Redesigning a minibinder against the amidohydrolase PncC from Anatilimnocola

The target is PncC from Anatilimnocola, an enzyme that removes the amide group from nicotinamide mononucleotide; the chain used here may be only one domain of it.

Target sequence: MSIPQVARRVAKLLAEKQRKVAFAESCTGGLVSGALTAVPGISAWHCGGVVTYRNETKQALLKIPASLLTDPGPVSEIVARRMAAGVLAIIPEANISVSVTGHLGPQAPPELDGLVFIGVGQRRAKKTTVSVHELRLPAGTTRLARQKQVVAAALELLGAALTD

The binder is a 71-residue minibinder, and the first template is this chain.

Starting binder sequence: GKVRLTVGDKSKVMSVEEAERKLEEIADKFEKKGYFAMIAYYEQEQEYELLVTDPNGILEIEASAEPVEEN

In silico complex, binder last:
Amino acid sequence: MSIPQVARRVAKLLAEKQRKVAFAESCTGGLVSGALTAVPGISAWHCGGVVTYRNETKQALLKIPASLLTDPGPVSEIVARRMAAGVLAIIPEANISVSVTGHLGPQAPPELDGLVFIGVGQRRAKKTTVSVHELRLPAGTTRLARQKQVVAAALELLGAALTD
Amino acid sequence: GKVRLTVGDKSKVMSVEEAERKLEEIADKFEKKGYFAMIAYYEQEQEYELLVTDPNGILEIEASAEPVEEN
């Protein structure tokens, strides 16, 4: 399924379920959010987001502890979880979130190359829970191809959370 | 189970249920002042955080509850 096709499906689900989404993106640079903005009428459901590309930005905007950004590091399950929770805290209109942090390469350490975590946060009343999904992107593809794979995966995971 | 609830510079060990009640009380106080408050639960860490955002969008972590080992 193409990115425009999955974005249209997600937009329909957001409207059907009356859910409002926010994004916390690192390696995708705002492209998950951007793919969804191509859908007419999306402003009713898309609440914006942040691009926390640097560790310092993750700390400043989302209050992710510096210790977690050192160990286990910014590409980790716990950082993805906290990014998804944090963006819902700073954008109160939203009640579902997507976070993305990963190593797209090519200069990542071998054990980290292509490792991506995608968090999906869901708020009900005052409480938020977050699921995190780990991806390992194929070796031998371009950084742009990997980035597109992550965008598609993030939108698919958002759609799956909306149908639960 | 038991958790250490931390609010500012103070901490106290209590049951998970008591910590949840305390976190909800603190959240309610912030909401009455016009702030946005939410309680995040991180299941793998068994950890809670109270996230509070002022009207300008500035986020602070105002409380947390972390598991403790029993003696």
């Amino acid at each position: 399924m193409s990115i425009p096709q999955v974005a249209r499906r997600v937009a329909k689900l957001l409207a059907e379920k009356q859910r409002k989404v926010a994004f916390a993106e690192s390696c995708t640079g705002g492209l998950v959010s951007g793919a969804l903005t191509a859908v007419p009428g999306i402003s009713a459901w898309h609440c914006g987001g942040v691009v926390t590309y640097r560790n310092e930005t993750k700390q400043a905007l989302l209050k992710i502890p510096a210790s977690l950004l050192t160990d286990p590091g910014p590409v980790s399950e716990i950082v993805a979880r906290r990014m998804a929770a944090g963006v819902l805290a700073i954008i109160p209109e939203a009640n579902i979130s997507v976070s993305v942090t990963g190593h797209l390469g090519p200069q990542a350490p071998p054990e980290l190359d292509g490792l991506v975590f995608i968090g999906v946060g869901q708020r009900r009343a005052k409480k938020t829970t977050v699921s995190v999904h780990e991806l390992r992107l194929p070796a031998g593809t371009t950084r742009l191809a990997r980035q597109k794979q992550v965008v598609a995966a993030a939108l698919e995971l958002l759609g799956a959370a909306l149908t639960d | 189970g038991k958790v250490r609830l931390t609010v500012g510079d103070k901490s106290k060990v209590m049951s998970v249920e008591e910590a949840e009640r305390k976190l909800e009380e603190i959240a309610d106080k912030f909401e009455k002042k016009g702030y946005f408050a939410m309680i995040a639960y991180y299941e793998q860490e068994q950890e809670y955080e109270l996230l509070v955002t002022d009207p300008n969008g500035i986020l602070e972590i105002e409380a947390s509850a972390e598991p403790v080992e029993e003696n």

The site on the target has two faces. One is helical, where Ile78, Ala85, Leu88, Ala89 and Ile90 offer a greasy surface beside the positive charges of Arg81 and Arg82, with Glu77 nearby. The other is a strand running through Lys127, Thr128 and Thr129, flanked by Lys126 and Arg123. Strand 3 of the binder lies along it, and binder residues Ile39 and Tyr41 form backbone hydrogen bonds to target residues Lys126 and Thr128. From the same strand, binder Met38 reaches into the greasy surface, while acidic binder residues face the target's arginines and lysines. Nothing here has been tested at the bench: the structures, and every effect on binding, are a model's predictions. Each design below is compared with the template, the best-ranked design up to that point, and replaces it only by ranking higher.

The first design carries E24Y, on helix 1 of the binder. Glu24 sits near the target's Lys127 but makes only marginal contact. The design ranks higher and becomes the template. Tyr24 now lies against target Lys126, and binder Tyr41 gains packing on Lys127. The likely reason is size: a broad aromatic ring can cover the hydrocarbon part of a lysine side chain.

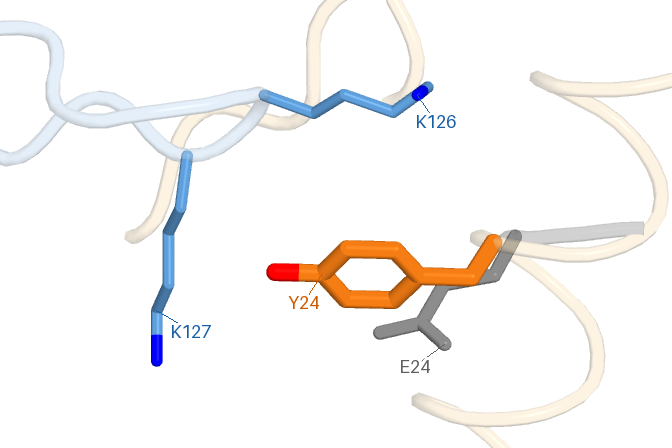
E24Y on the binder beside target residues Lys126 and Lys127, with the old side chain in gray, the new one in orange and the target's residues in blue. In every panel, a dashed line is a polar contact in that particular model; some don't hold up in repeat predictions, and the text doesn't count them.

The next design combines M38Q, E49L and T53V. In the template, Met38 packs on target Ala85, Leu88, Ala89, Arg123 and Thr128; Glu49 forms a salt bridge with Arg82; and the Thr53 side chain hydrogen-bonds to the backbone of Ala89. This design ranks far lower, and the template stays. The model gives no dependable placement for the new side chains, so their contacts cannot be described. All three replacements discard something the old residue offered, perhaps most plainly the greasy side chain of Met38, but the design cannot divide the blame.

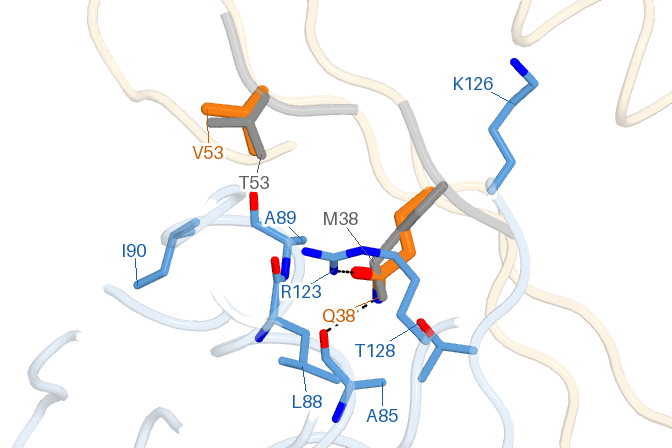
M38Q and T53V on the binder, with target residues Ala85, Leu88, Ala89, Ile90, Arg123, Lys126 and Thr128.

Two replacements come next, F36H and Q44E. Phe36, on strand 3, packs on target Ala89, Pro92 and Arg123. Gln44, in the loop after that strand, only grazes Glu77 and Arg81. The design ranks higher, and both replacements enter the template. His36 keeps its packing on Ala89 and Pro92 and adds a hydrogen bond to Arg123. Glu44 packs on Arg81, though it also brings a negative charge close to target Glu77. A polar ring that still packs may suit this mixed spot better than a purely greasy one, but the two replacements arrive together and neither can be credited alone.

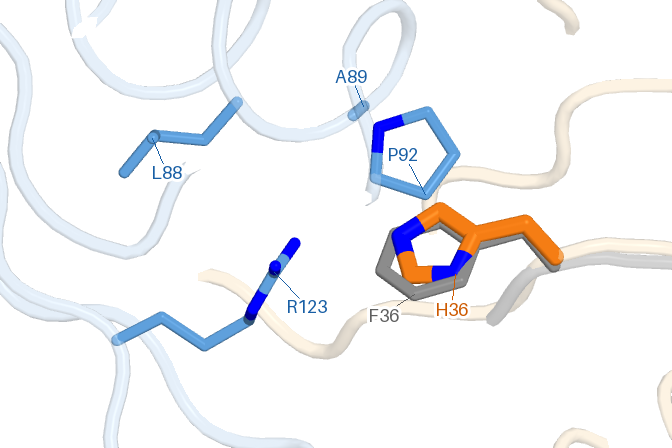
F36H on the binder, with target residues Leu88, Ala89, Pro92 and Arg123.

E45Q is tried by itself. Glu45 sits in the same binder loop, packing on target Ile78 and forming a salt bridge with Arg81. The result is a far lower rank, so Glu45 stays. Gln45 still packs on Ile78 and still reaches Arg81, now through a hydrogen bond, while binder Ile61 loses its packing on Lys63. With size and shape nearly unchanged, the lost negative charge is the likeliest cause.

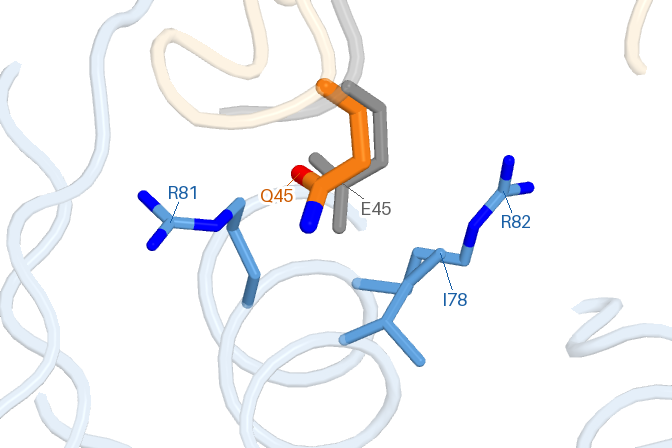
E45Q on the binder, with target residues Ile78, Arg81 and Arg82.

Another design pairs E20Q with Y42F. Glu20, on helix 1, forms a salt bridge with target Lys127, and Tyr42, on strand 3, packs on Arg81, Arg82 and Ala85. The pair ranks far lower than the template, which is kept. Neither new side chain is placed reliably. Gln20 cannot supply the charge that Glu20 offered to Lys127, which may contribute, but the role of Y42F remains open.

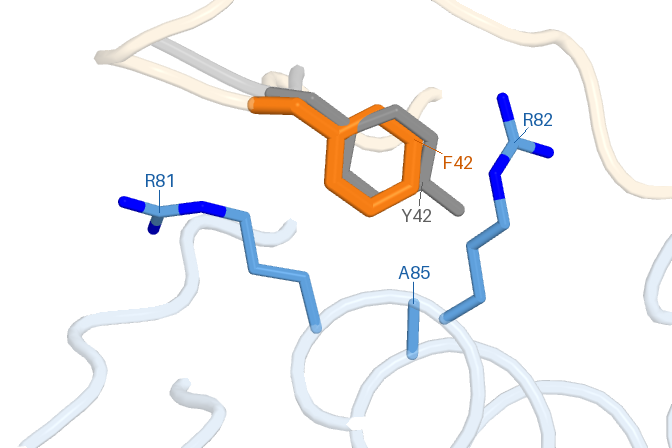
Y42F on the binder, with target residues Arg81, Arg82 and Ala85.

E49L now appears alone. Glu49, on strand 4, holds its salt bridge with target Arg82. The design ranks far lower and is not carried forward. Leu49 packs on Arg82 instead, and binder Glu44 exchanges its packing on Arg81 for a salt bridge. In this setting, a neutral side chain probably does not repay the lost charge pairing with Arg82.

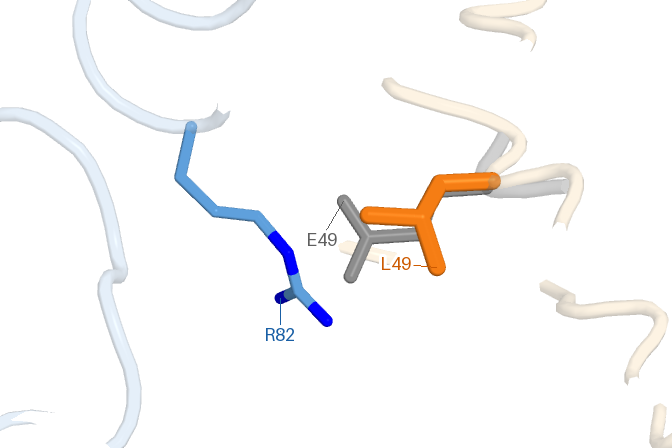
E49L on the binder, with target residue Arg82.

The loop changes at two neighboring positions in the design with E44L and E45D. Glu44 packs on target Arg81 with Glu77 close by, and Glu45 packs on Ile78 while pairing with Arg81. This one ranks lower, and the template is unchanged. Leu44 packs on Glu77, while Asp45 keeps the salt bridge with Arg81 but no longer packs on Ile78 and sits near the like charge of Glu77. Elsewhere, new contacts to Thr129 and Val130 appear as binder Glu47 loses its salt bridge with Arg82. The shorter reach of Asp45 may explain its lost packing, though the two replacements cannot be separated.

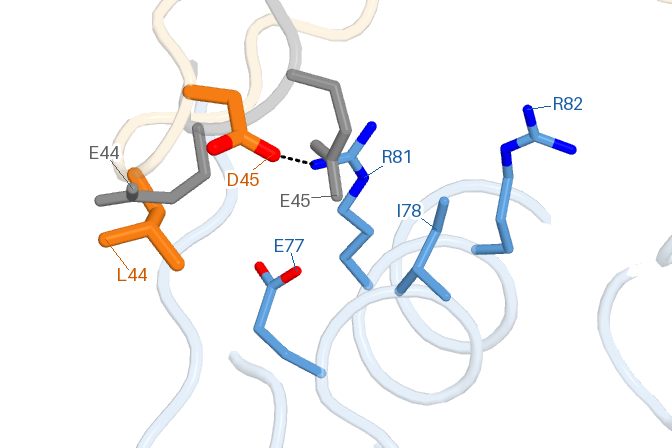
E44L and E45D on the binder, with target residues Glu77, Ile78, Arg81 and Arg82.

E49L returns alongside S64I. Glu49 again starts from its salt bridge with target Arg82, whereas Ser64, on strand 5, has no lasting contact with the target. The rank falls far below the template's. Leu49 packs on Arg82, Ile64 touches nothing steadily, and Glu45 loses its packing on Ile78. The lost charge at position 49 is again a plausible cause; the contacts show no benefit from Ile64.

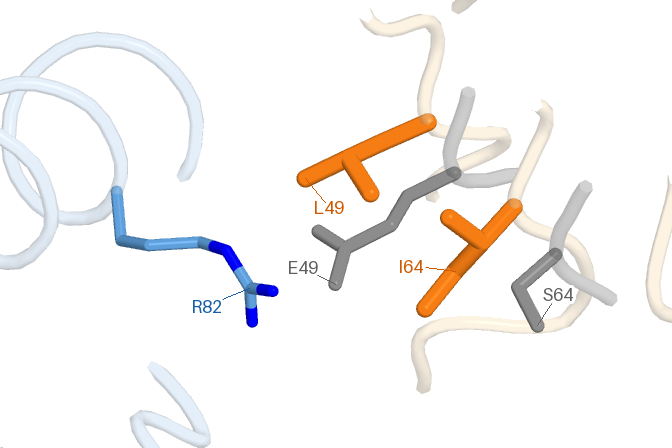
E49L and S64I on the binder, with target residue Arg82.

T53I and I61M are made together. The Thr53 side chain hydrogen-bonds to the backbone of target Ala89 and packs on Ile90, while Ile61 packs on Lys63. The design ranks far lower, leaving the template in place, and neither new side chain has a trustworthy position. Isoleucine has no hydroxyl with which to replace threonine's hydrogen bond, a likely handicap, but I61M may share responsibility.

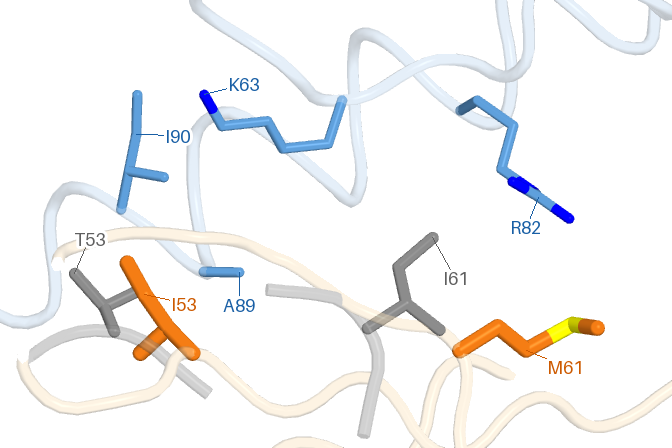
T53I and I61M on the binder, with target residues Lys63, Arg82, Ala89 and Ile90.

On helix 1, the replacements are E31D and K32A. Glu31 packs on target Lys126 and forms a salt bridge with it; Lys32 has no steady contact with the target. The design ranks about level with the template, so neither is adopted. Asp31 keeps the salt bridge but not the packing, and Ala32 remains without contact. Retaining the negative charge may be what matters most at position 31.

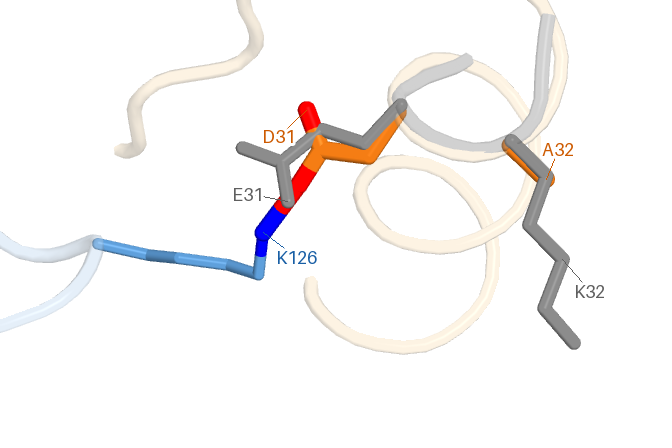
E31D and K32A on the binder, with target residue Lys126.

E20L and E44A come as a pair. Glu20 forms its salt bridge with target Lys127, and Glu44 packs on Arg81 near Glu77. The pair ranks far lower, and both glutamates remain. Leu20 finds no steady contact and Ala44 barely reaches Arg81. The design gives up negative charge at two points facing a basic surface, a probable cost, without showing which loss weighs more.

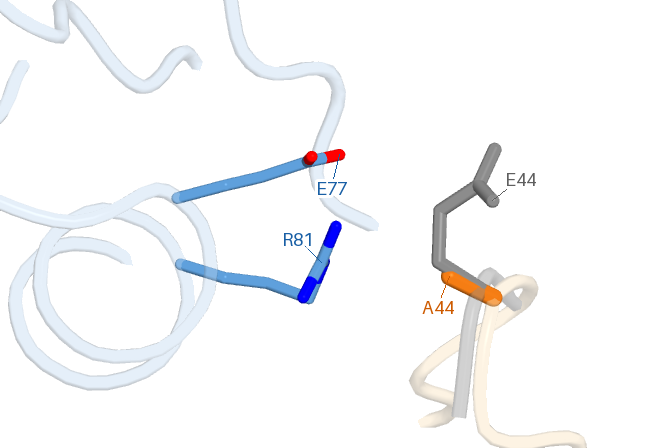
E44A on the binder, with target residues Glu77 and Arg81.

A40S is a single replacement on strand 3, where Ala40 makes slight contact with target Ala85 and Thr128. Small as the change is, the design ranks far lower and is set aside. Ser40 has no reliable modelled position. An added polar group may be unwelcome here, but the contacts do not explain so large a drop.

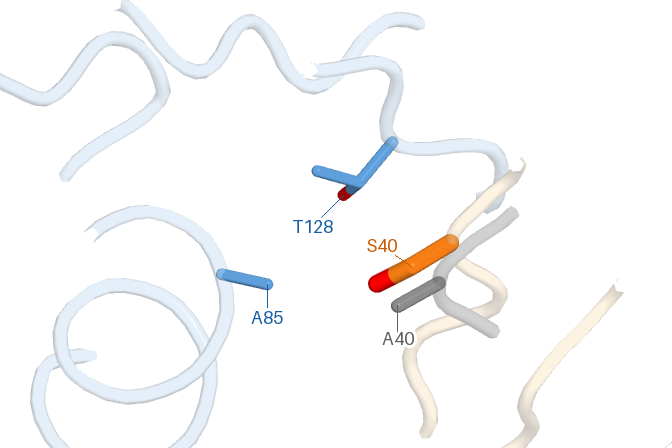
A40S on the binder, with target residues Ala85 and Thr128.

M38P tests position 38 alone. Met38 still packs on target Ala85, Leu88, Ala89, Arg123 and Thr128. The design ranks far lower, and Met38 stays in the template. The model cannot place Pro38 with confidence. Proline is a poor fit for most strands and lacks methionine's long, flexible side chain, so a loss here is unsurprising.

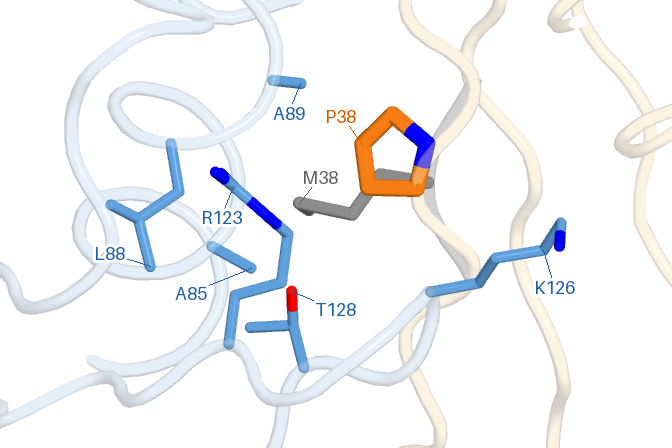
M38P on the binder, with target residues Ala85, Leu88, Ala89, Arg123, Lys126 and Thr128.

Three replacements follow: M38A, Y42F and E49L. Met38 has the broad packing just described, Tyr42 packs on target Arg81, Arg82 and Ala85, and Glu49 pairs with Arg82. The design ranks lower, and the template holds. Ala38 keeps only faint contact with Arg123, Lys126 and Thr128. Phe42 retains the old packing and adds Ile78, Leu49 packs on Arg82, and Glu44 forms a salt bridge with Arg81. The small alanine probably leaves much of Met38's surface uncovered, though its share of the result is not isolated.

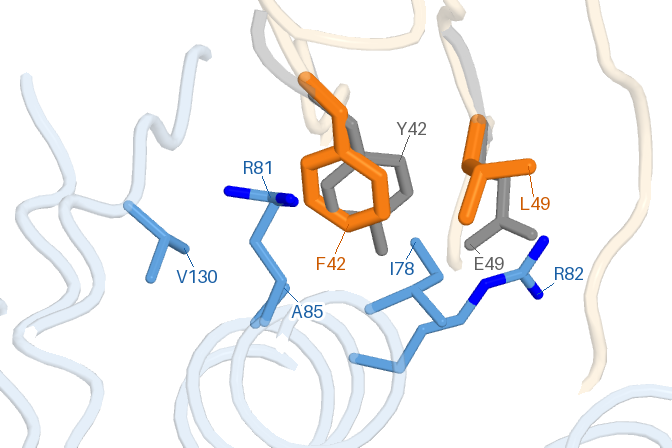
Y42F and E49L on the binder, with target residues Ile78, Arg81, Arg82, Ala85 and Val130.

H36F reverses an earlier replacement and comes with L51G. His36 packs on target Ala89 and Pro92 and hydrogen-bonds to Arg123; Leu51, on strand 4, packs on Ala89. This design ranks far lower, so His36 and Leu51 remain. Neither new residue is placed reliably. Phenylalanine cannot offer histidine's hydrogen bond and glycine has no side chain to pack, so either replacement could be at fault.

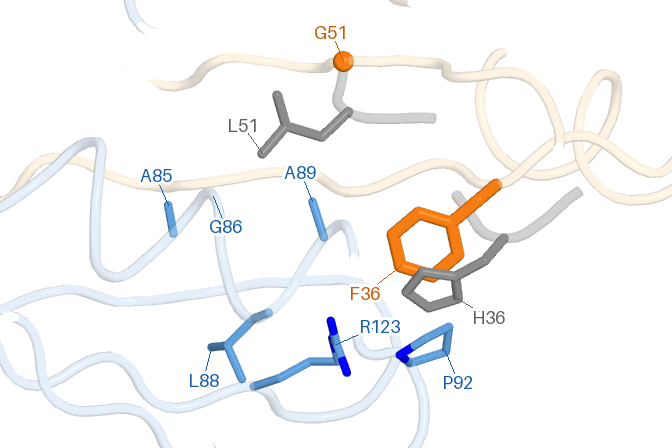
H36F and L51G on the binder, with target residues Ala85, Gly86, Leu88, Ala89, Pro92 and Arg123.

G57W puts the largest side chain in place of the smallest, on strand 5, where Gly57 barely meets target Ile90. The design ranks far lower, and the glycine is kept. Trp57 does pack on Ile90 and Ile91, but binder Ile61 loses its packing on Lys63. The bulk may disturb the neighboring fit; the added contacts alone would not have predicted this result.

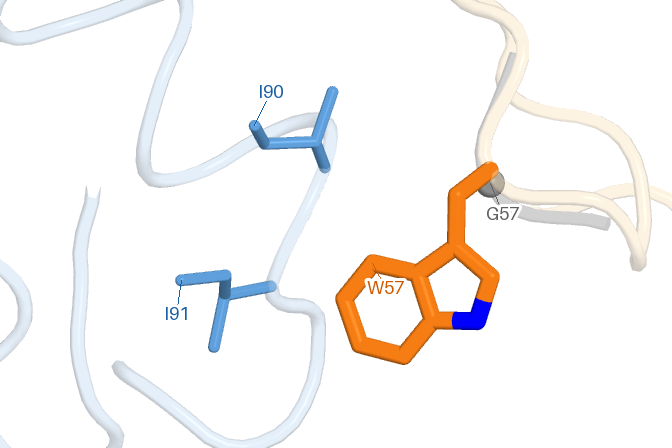
G57W on the binder, with target residues Ile90 and Ile91.

The next pair is E45K and E60D. Glu45 packs on target Ile78 and pairs with Arg81, while Glu60, on strand 5, forms a salt bridge with Lys63. The pair ranks far lower and leaves the template as it was. Lys45 packs on Arg81 but has lost Ile78, and Asp60 makes no steady contact. Placing a positive charge against Arg81 is a likely penalty, with the lost salt bridge at Lys63 a possible second one.

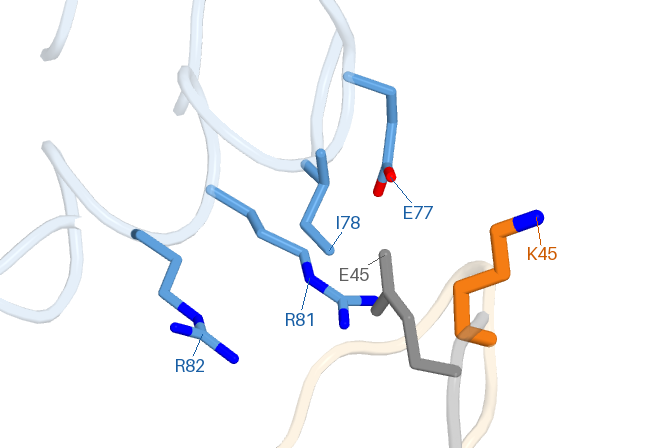
E45K on the binder, with target residues Glu77, Ile78, Arg81 and Arg82.

E31D, Y42F and E49L now come together. In the template, Glu31 packs on and pairs with target Lys126, Tyr42 packs on Arg81, Arg82 and Ala85, and Glu49 pairs with Arg82. The design ranks higher, and all three replacements are carried forward. Asp31 keeps its salt bridge, Phe42 extends its packing to Ile78, and Leu49 packs on Arg82, although binder Asp28 loses its salt bridge with Lys126. Greasier side chains at 42 and 49 may work together beside the arginines, but the contacts do not settle why E49L is tolerated here and not alone.

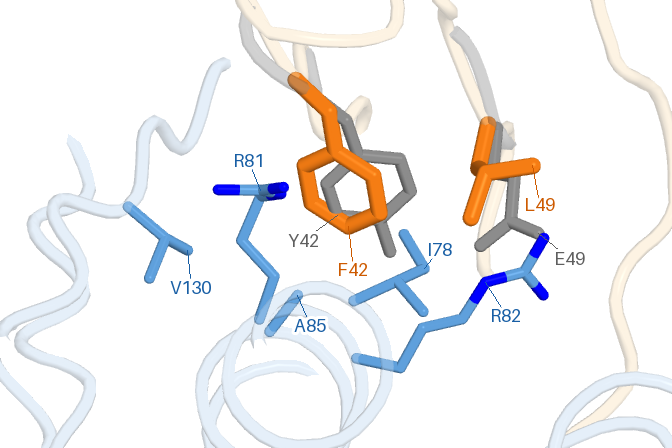
Y42F and E49L on the binder, with target residues Ile78, Arg81, Arg82, Ala85 and Val130.

This last design is the best of the run, ranking far higher than the starting binder, and the model places its interface with confidence. It carries E24Y, F36H, Q44E, E31D, Y42F and E49L.

Final binder sequence: GKVRLTVGDKSKVMSVEEAERKLYEIADKFDKKGYHAMIAYFEEEQEYLLLVTDPNGILEIEASAEPVEEN

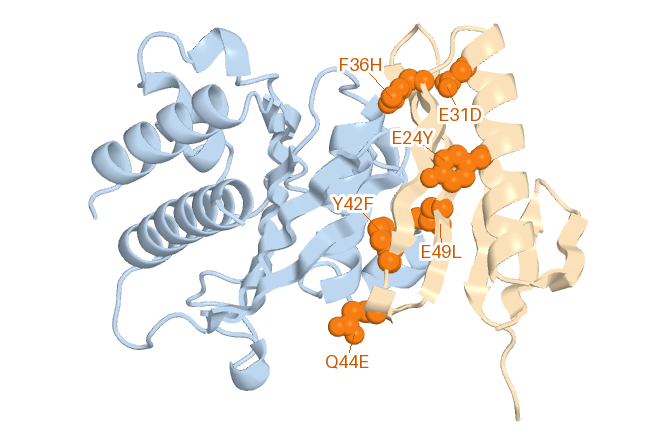
The whole final complex, with the target in pale blue, the binder in pale orange and the side chains that differ from the start as orange spheres.

For this target, the predictions favor a binder whose strand 3 pairs with the target strand around Thr128 and sends a long, greasy side chain into the surface formed by Ala85, Leu88 and Ala89. Met38 fills that role: proline alone ranks far lower, and glutamine and alanine appear only in designs that rank lower. Beside it, Ala40 is best left small and nonpolar, since even serine is costly. Position 36 seems to want a ring that packs on Ala89 and Pro92 and can also hydrogen-bond to Arg123, as histidine does, though its effect is never isolated.

The target's basic residues call for well-placed negative charge. Glu45 is the clearest case, because it meets both Arg81 and Ile78: removing only its charge ranks far lower, and the shorter aspartate and the reversed charge of lysine also appear in lower-ranked designs. Glu20 facing Lys127, Glu44 facing Arg81 and Glu60 facing Lys63 look worth keeping, on less certain evidence from combined replacements. At position 31, facing Lys126, either acid seems acceptable. Charge is not the only answer to a basic residue, however: Tyr24 improves the predicted rank by packing on Lys126.

Position 49 depends on its surroundings. Leucine ranks far lower alone but belongs to the best design alongside Phe42 and Asp31, so it is safer to treat these three as a set. On the outer strands, Thr53 offers a side-chain hydrogen bond to the backbone of Ala89 that valine and isoleucine cannot make, and Leu51 packs on the greasy surface; both appear worth preserving, though neither is tested alone. The main things to avoid are polar or shortened side chains at position 38, lost or reversed charge at position 45, and bulk at position 57, where tryptophan gains contacts yet ranks far lower.